Engineer: The target is the ribosomal processing cysteine protease Prp from Acetoanaerobium.

Target sequence: MVKIVLKFKKNDINGVEISGHANSSEYGQDIVCASISGITQTILLGLIDILDGNIEYKIESGYLYFKLPDDLEPSMLEKVQVLTNTLRLGLDNIKENYSDYIYIRKEEV

Starting nanobody: QVQLVESGGALVQPGGSLRLSCAASGFTDENSLIRWYRQAPGKEREWVAGIIIPFNYTSYEDSVEGRFTISRDDARNTVYLQMNSLKPEDTAVYYCTKRDGRRGGEPSPKYWGQGTQVTVSS

The predicted pose of the binder on its target:
């Protein structure tokens, strides 16, 4: 079971926490864990790059976390939201196809 | 606290090579961004190259791509900038910066070294 926590500020993602992936060798769960890891790490890589590292994050085996800074200028926020909206769409799509392997919780911050 | 010490700056002839070092206390944190900047006299500081450590993702400013290469030595907590085919336009003080991907509510500050002088001249 992969657990995903999406943290929102109004209707925008402000942070993500993902845990429990790649803990089982069962068929289907390995594919789901790889898919979630691939999209999430790609998005985080982009966020770190465009924010010049001004982002909280942690990556380790079976765990990924990030939180956007609170004081982004509007033009930067627009770029960041393209990336975070893409992440949300990708995670929702994976869940639609593999709902037995994924738990997504949404929280307001 | 993070302290950064750059070294390896020197006087070198055009076409020569030089390797800069950026040694960091606490650099073993695999969740960090390291960037190199340079500043020529009378000019603004400009980005040169960077590495996002957890992804081993390197990127370069257009004018140095193909000539400069970032590498790392995790055992020594050091990032290197290998500079080949040096040109007079590369003359500058070179700085490294580090920003940690911390979890804990406060933004990680951008740490700067004191810089190392690179001079490319005949």
């Amino acid at each position: 079971m992969v657990k995903i926590v999406l943290k929102f500020k109004k209707n925008d993602i402000n942070g993500v926490e993902i845990s429990g992936h790649a803990n089982s060798s069962e068929y289907g769960q390995d594919i789901v864990c790889a898919s979630i890891s691939g999209i999430t790490q790609t998005i985080l890589l982009g966020l770190i790059d465009i924010l010049d590292g001004n982002i909280e994050y942690k990556i380790e085996s079976g765990y990924l976390y990030f939180k956007l800074p609170d004081d982004l200028e509007p033009s930067m926020l627009e770029k960041v939201q393209v990336l975070t909206n893409t992440l949300r769409l990708g995670l929702d799509n994976i869940k639609e196809n593999y709902s037995d392997y994924i738990y997504i919780r949404k929280e307001e911050v | 606290q993070v302290q950064l010490v750059e070294s390896g700056g020197a006087l070198v002839q055009p076409g020569g090579s030089l390797r800069l070092s950026c040694a960091a206390s606490g650099f073993t944190d695999e969740n960090s961004l390291i960037r190199w900047y340079r500043q020529a006299p009378g000019k603004e500081r400009e980005w040169v190259a960077g590495i996002i450590i957890p992804f081993n993702y390197t990127s370069y400013e257009d004018s140095v791509e193909g000539r400069f290469t970032i590498s790392r030595d995790d055992a020594r907590n050091t990032v290197y900038l290998q500079m080949n085919s040096l040109k007079p336009e590369d003359t500058a003080v070179y700085y490294c910066t580090k920003r940690d991907g911390r979890r804990g509510g406060e933004p990680s500050p951008k740490y700067w070294g004191q810089g190392t002088q690179v001079t490319v001249s005949s």

Analyst: Every structure and binding outcome here is predicted, not measured.

Engineer: Numbering sequentially along each chain, what does the nanobody mutation Arg103 to Val in CDR3 do?

Analyst: It is predicted to bind more weakly. Arginine forms a salt bridge with target Glu17 and a hydrogen bond to Tyr63. Valine rests against target Lys58 and Tyr65, which apparently does not repay the lost polar contacts.

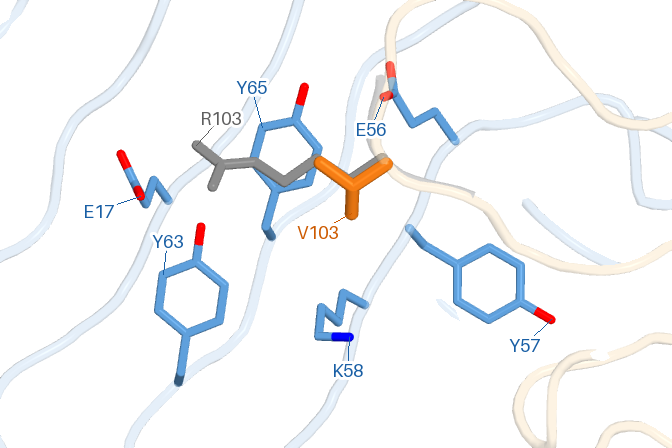
Arg103 to Val near target Glu17, Lys58, Tyr63 and Tyr65, with the old side chain gray, the new orange and target residues blue. The close-ups each come from a single predicted structure, whose polar contacts are dashed; the discussion ignores those that don't recur across predictions.

Engineer: And its neighbor, Arg102 to Lys?

Analyst: The prediction is about level, so the parent sequence stays. Arginine only grazes target Glu56 and Tyr57. Lysine keeps the charge and adds a backbone hydrogen bond with that tyrosine, without evident benefit.

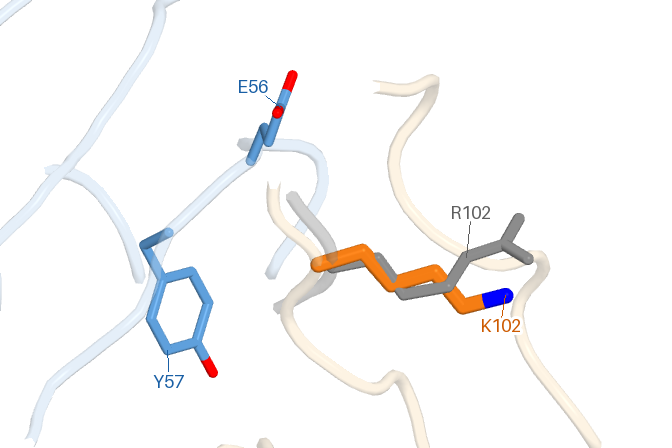
Arg102 to Lys beside target Glu56 and Tyr57.

Engineer: What about Gly101 to Ala, also in CDR3?

Analyst: That comes out ahead in the prediction and becomes the parent sequence. Glycine hardly reaches target Tyr57, whereas alanine's methyl group sits against it. Binder Arg99 gains a salt bridge with target Asp52, and binder Arg102 a hydrogen bond to target Asn54's backbone, although binder Arg103 loses its contacts. The benefit may come from the loop resettling as well as from the methyl.

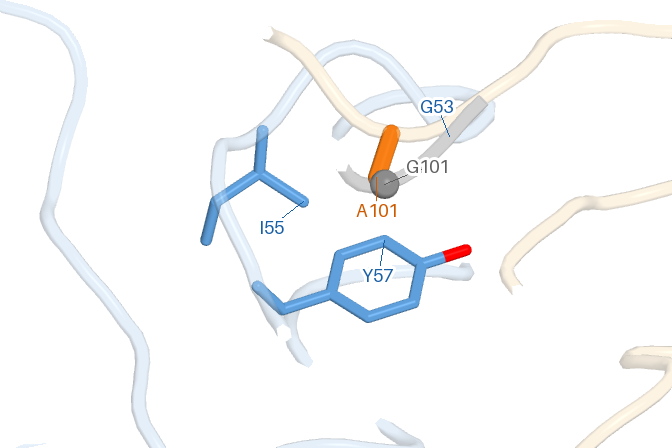
Gly101 to Ala with target Gly53, Ile55 and Tyr57.

Engineer: How about Asn31 to Asp in CDR1 with Phe55 to Tyr in CDR2?

Analyst: This mutant is far less likely to bind, by the model, and its pose shifts. Aspartate loses asparagine's backbone hydrogen bond and packing with target Tyr57. The new tyrosine keeps target Leu45 and Ile59 but loses Gln41 and Leu44. Its hydroxyl may suit that greasy patch poorly, though either mutation could be responsible.

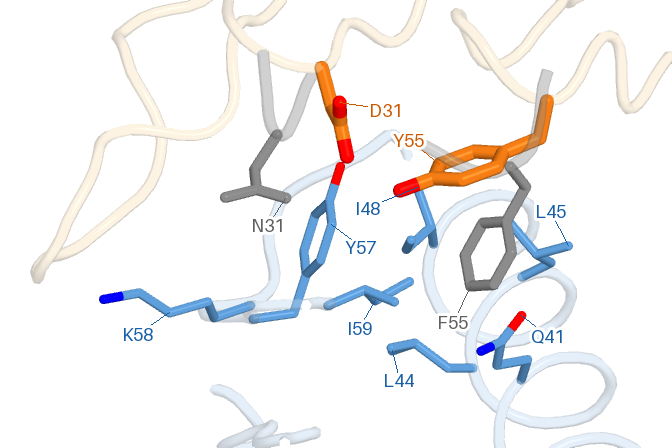
Asn31 to Asp and Phe55 to Tyr with target Gln41, Leu44, Leu45, Tyr57 and Ile59.

Engineer: Leu33 to Val in CDR1, together with Pro54 to Val in CDR2?

Analyst: The pair is predicted to stabilize the complex, and both join Ala101 in the parent sequence. Val33 keeps contact with target Gly53 while giving up Asp52. Val54 reaches target Tyr57 as well as Ile59, which proline already touches, and binder Phe55 adds target Ile48. Fuller hydrophobic packing plausibly helps, but neither mutation can take sole credit.

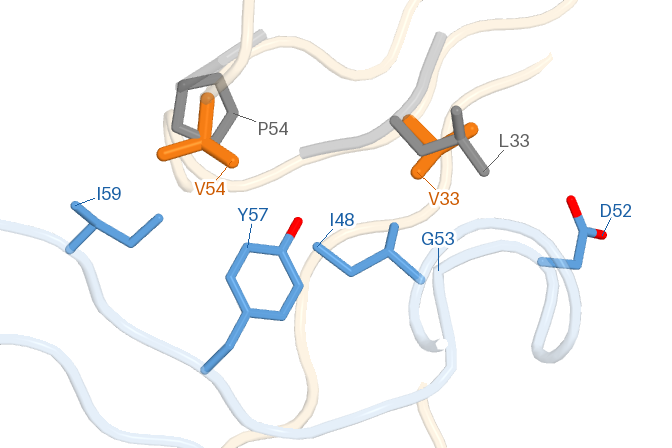
Leu33 to Val and Pro54 to Val with target Asp52, Gly53, Tyr57 and Ile59.

Engineer: What happens with Val33 to Thr plus Ala101 to Gly?

Analyst: Predicted binding hardly changes, and neither is kept. Packing against target Gly53 and Tyr57 loosens, while hydrogen bonding to that tyrosine passes from binder Ser32 to Asn31. The new bonds may compensate; in this setting, alanine's methyl seems dispensable.

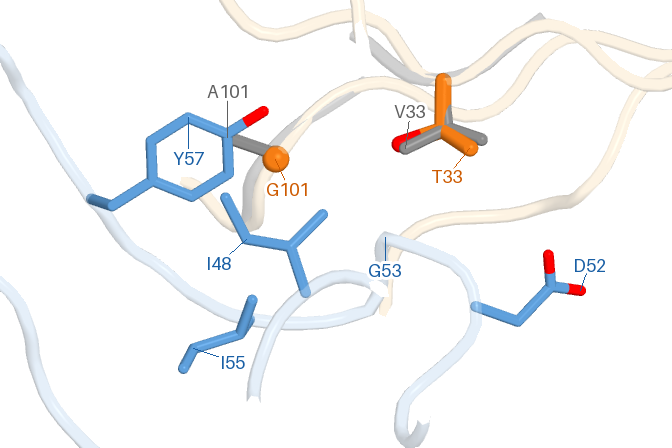
Val33 to Thr and Ala101 to Gly with target Ile48, Gly53, Ile55 and Tyr57.

Engineer: And Ile52 to Met in CDR2 with Arg99 to Tyr in CDR3?

Analyst: The mutant falls far behind in the prediction, with no reliable placement on the target. In the parent sequence, Ile52 nestles against target Leu45, Ile48 and Asp49, and Arg99 pairs with target Asp52. Tyrosine cannot supply that charge, and flexible methionine may fit less snugly, but their effects cannot be separated.

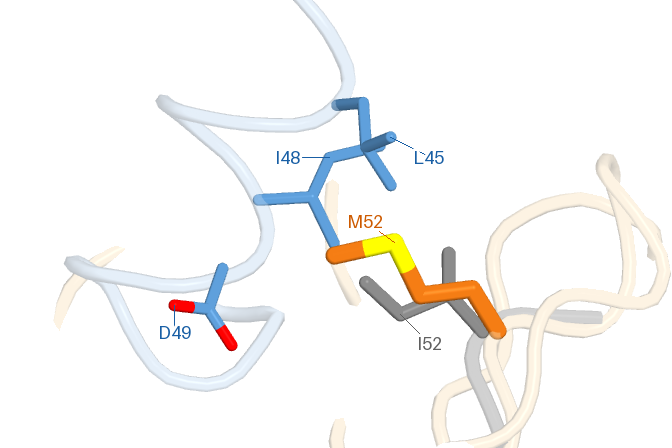
Ile52 to Met, laid onto the parent sequence's pose, with target Leu45, Ile48 and Asp49.

Engineer: What of Asn31 to His with Gly105 to Val in CDR3?

Analyst: Together they are predicted to destabilize the complex. Histidine gains a backbone hydrogen bond to target Tyr57 and contact with Lys58, but valine loses glycine's backbone bond to target Glu56. Binder Arg99 also loses its salt bridge. One possibility is that a branched side chain distorts CDR3.

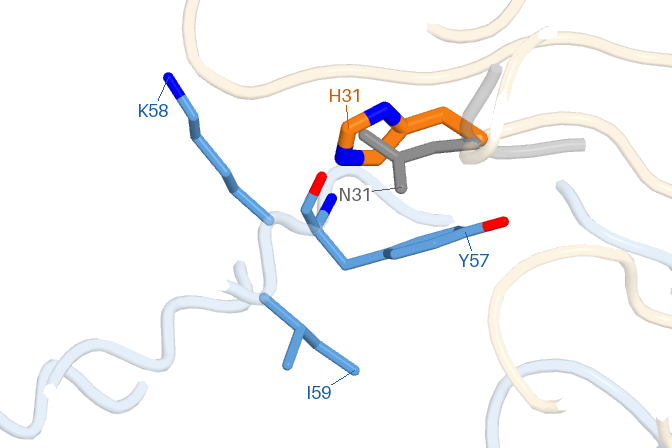
Asn31 to His with target Tyr57, Lys58 and Ile59.

Engineer: Within CDR2, Val54 to Ile and the binder's own Tyr57 to His?

Analyst: The model finds binding about equally likely, so the parent sequence stands. Isoleucine holds target Ile59 but loses target Tyr57, and histidine lies against target Leu45 as its predecessor does. Similar shapes apparently preserve enough packing.

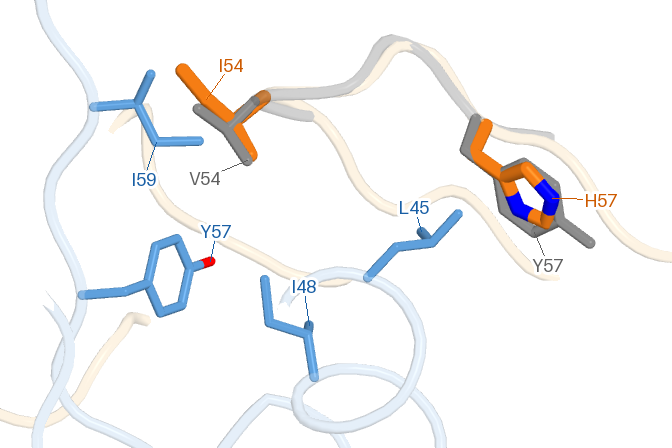
Binder Val54 to Ile and Tyr57 to His with target Leu45, Tyr57 and Ile59.

Engineer: How do Arg99 to Lys and Asp100 to Ser fare in CDR3?

Analyst: Weaker binding is predicted. Lysine keeps the salt bridge with target Asp52, but loses arginine's hydrogen bond to that backbone and its packing on Gly53 and Asn54. Binder position 100 only brushes the target either way. Charge alone may be insufficient at 99, though the serine could also affect the loop.

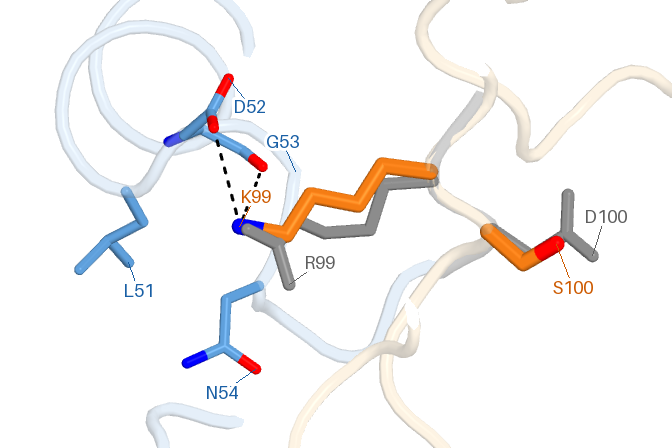
Arg99 to Lys and Asp100 to Ser with target Asp52, Gly53 and Asn54.

Engineer: Ser32 to Thr, in CDR1?

Analyst: It ties in the prediction and is not carried forward. The hydrogen bond to target Tyr57 survives, as is reasonable for a backbone interaction, although binder Val54 slips off that tyrosine.

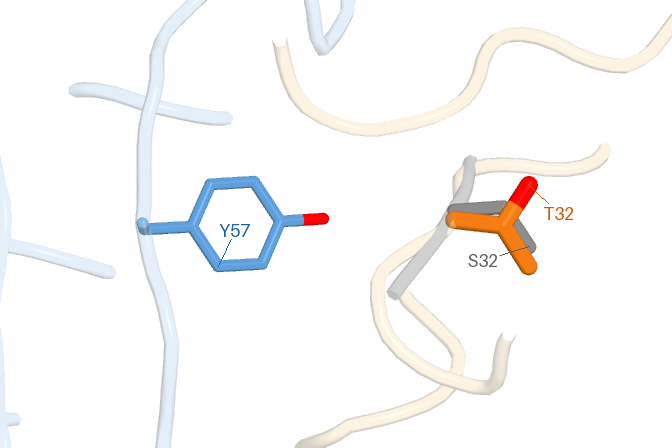
Ser32 to Thr beside target Tyr57.

Engineer: What does Arg35 to Tyr do in the same loop?

Analyst: It makes binding far less likely, by the model, and no dependable pose emerges. Arginine bridges target Asp49 and Asp52, and a neutral ring presumably cannot satisfy those carboxylates.

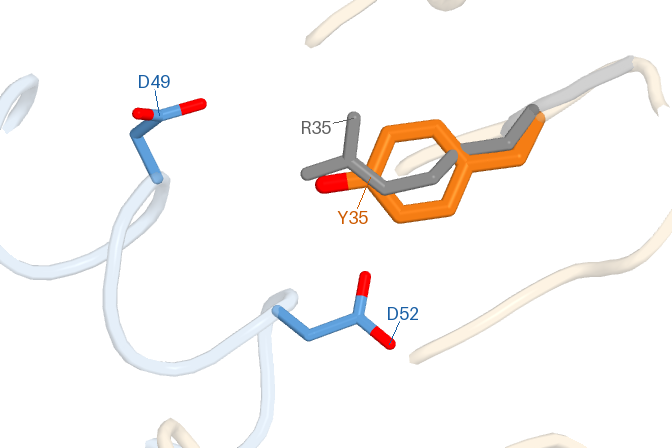
Arg35 to Tyr, laid onto the parent sequence's pose, with target Asp49 and Asp52.

Engineer: And Asn31 to Leu combined with Gly105 to Arg?

Analyst: That is predicted to destabilize the complex greatly, leaving its arrangement uncertain. In the parent sequence, Asn31 leans on target Tyr57 and Gly105 makes a backbone bond to target Glu56. Arginine may crowd the loop, but the leucine could also be at fault.

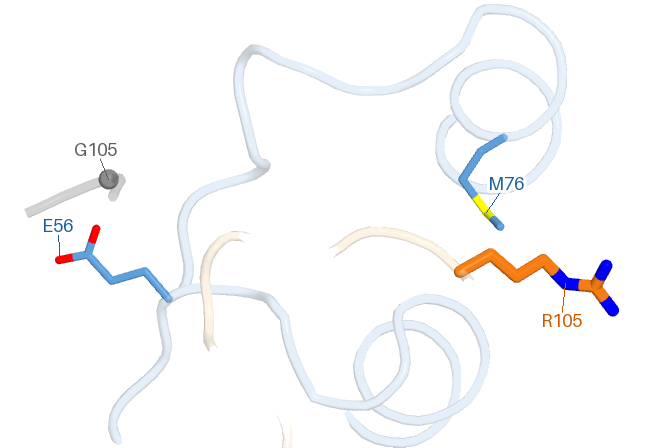
Gly105 to Arg, laid onto the parent sequence's pose, with target Glu56 and Met76.

Engineer: What about Gly104 to Asp in CDR3?

Analyst: Predicted binding is essentially unchanged, so glycine stays. Both residues merely skim target Glu56, probably too lightly for the added charge to matter.

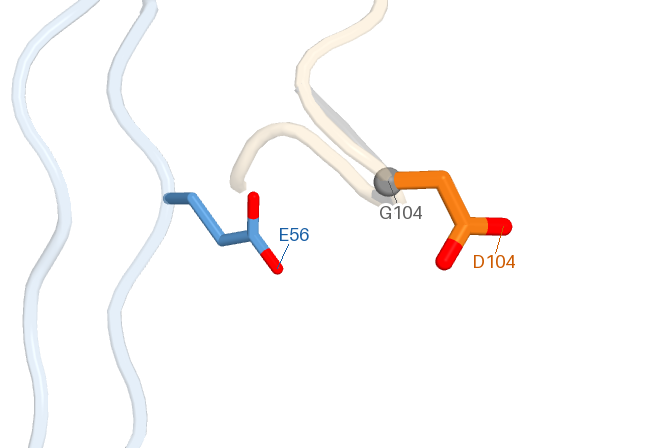
Gly104 to Asp beside target Glu56.

Engineer: How does Arg35 to Asn compare?

Analyst: It comes out far behind in the prediction. The salt bridges to target Asp49 and Asp52 vanish, asparagine finds no lasting contact, and the pose moves. With both a small polar residue and an aromatic one failing here, the likely requirement is a long, positive side chain.

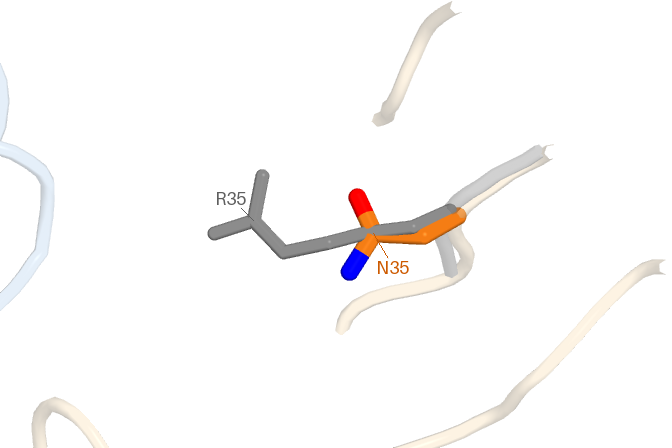
Arg35 to Asn, with the old binder laid onto the new pose and no target residue near enough to draw.

Engineer: And Phe55 to Tyr with Ala101 to Phe?

Analyst: This mutant is predicted to bind much more weakly. The pose shifts, and neither new ring keeps a stable contact, forfeiting packing around target Leu45 and Tyr57. Both mutants containing Tyr55 fare badly, which casts suspicion on the hydroxyl, but neither isolates it, and Phe101 may simply be too large.

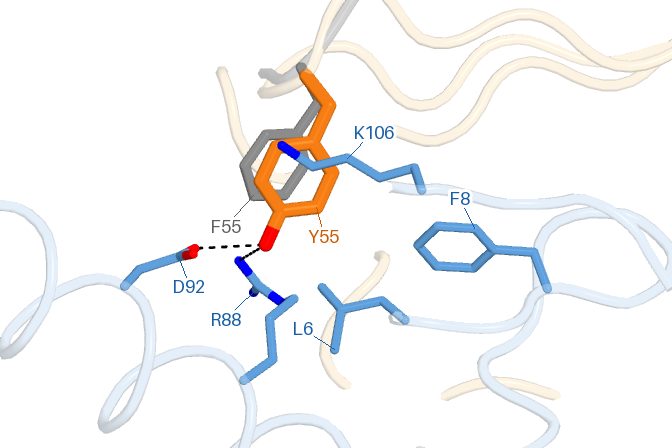
Phe55 to Tyr, with the old binder laid onto the new pose, near target Leu6, Phe8, Arg88, Asp92 and Lys106.

Engineer: Which design is best overall?

Analyst: The one carrying Leu33 to Val, Pro54 to Val and Gly101 to Ala. It comes out far ahead of the start in the prediction, with a confidently modelled interface.

Final sequence: QVQLVESGGALVQPGGSLRLSCAASGFTDENSVIRWYRQAPGKEREWVAGIIIVFNYTSYEDSVEGRFTISRDDARNTVYLQMNSLKPEDTAVYYCTKRDARRGGEPSPKYWGQGTQVTVSS

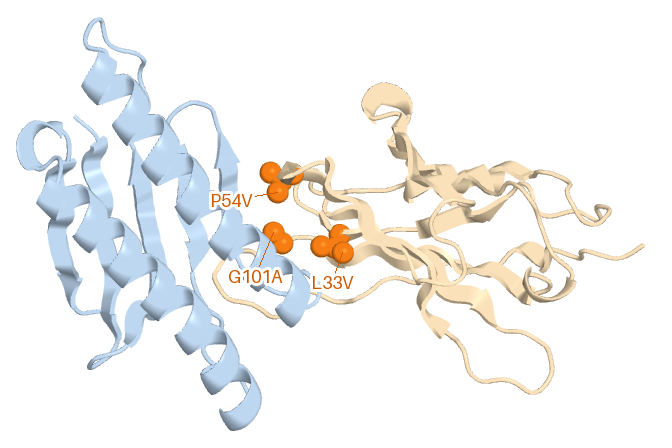
The final complex, with the target pale blue, the binder pale orange and side chains that differ from the start as orange spheres.

Engineer: So what does this target want from a binder?

Analyst: The predictions favor positive side chains facing target Asp49 and Asp52: binder Arg35 most clearly, supported by Arg99 and Lys110. They favor hydrophobic CDR2 residues, Ile52, Val54 and Phe55, over the target's Leu44, Leu45, Ile48 and Ile59, with compact residues at binder positions 33 and 101. Binder Ser32, Gly105 and Ser108 make backbone hydrogen bonds along target Asn54 to Tyr57, where binder Arg102 also lies while pairing with target Asp71.

They argue against neutral replacements for Arg35. Less certainly, since the evidence comes from paired mutations, they discourage replacing Arg99, adding a hydroxyl at 55, or putting bulky side chains at 101 or 105.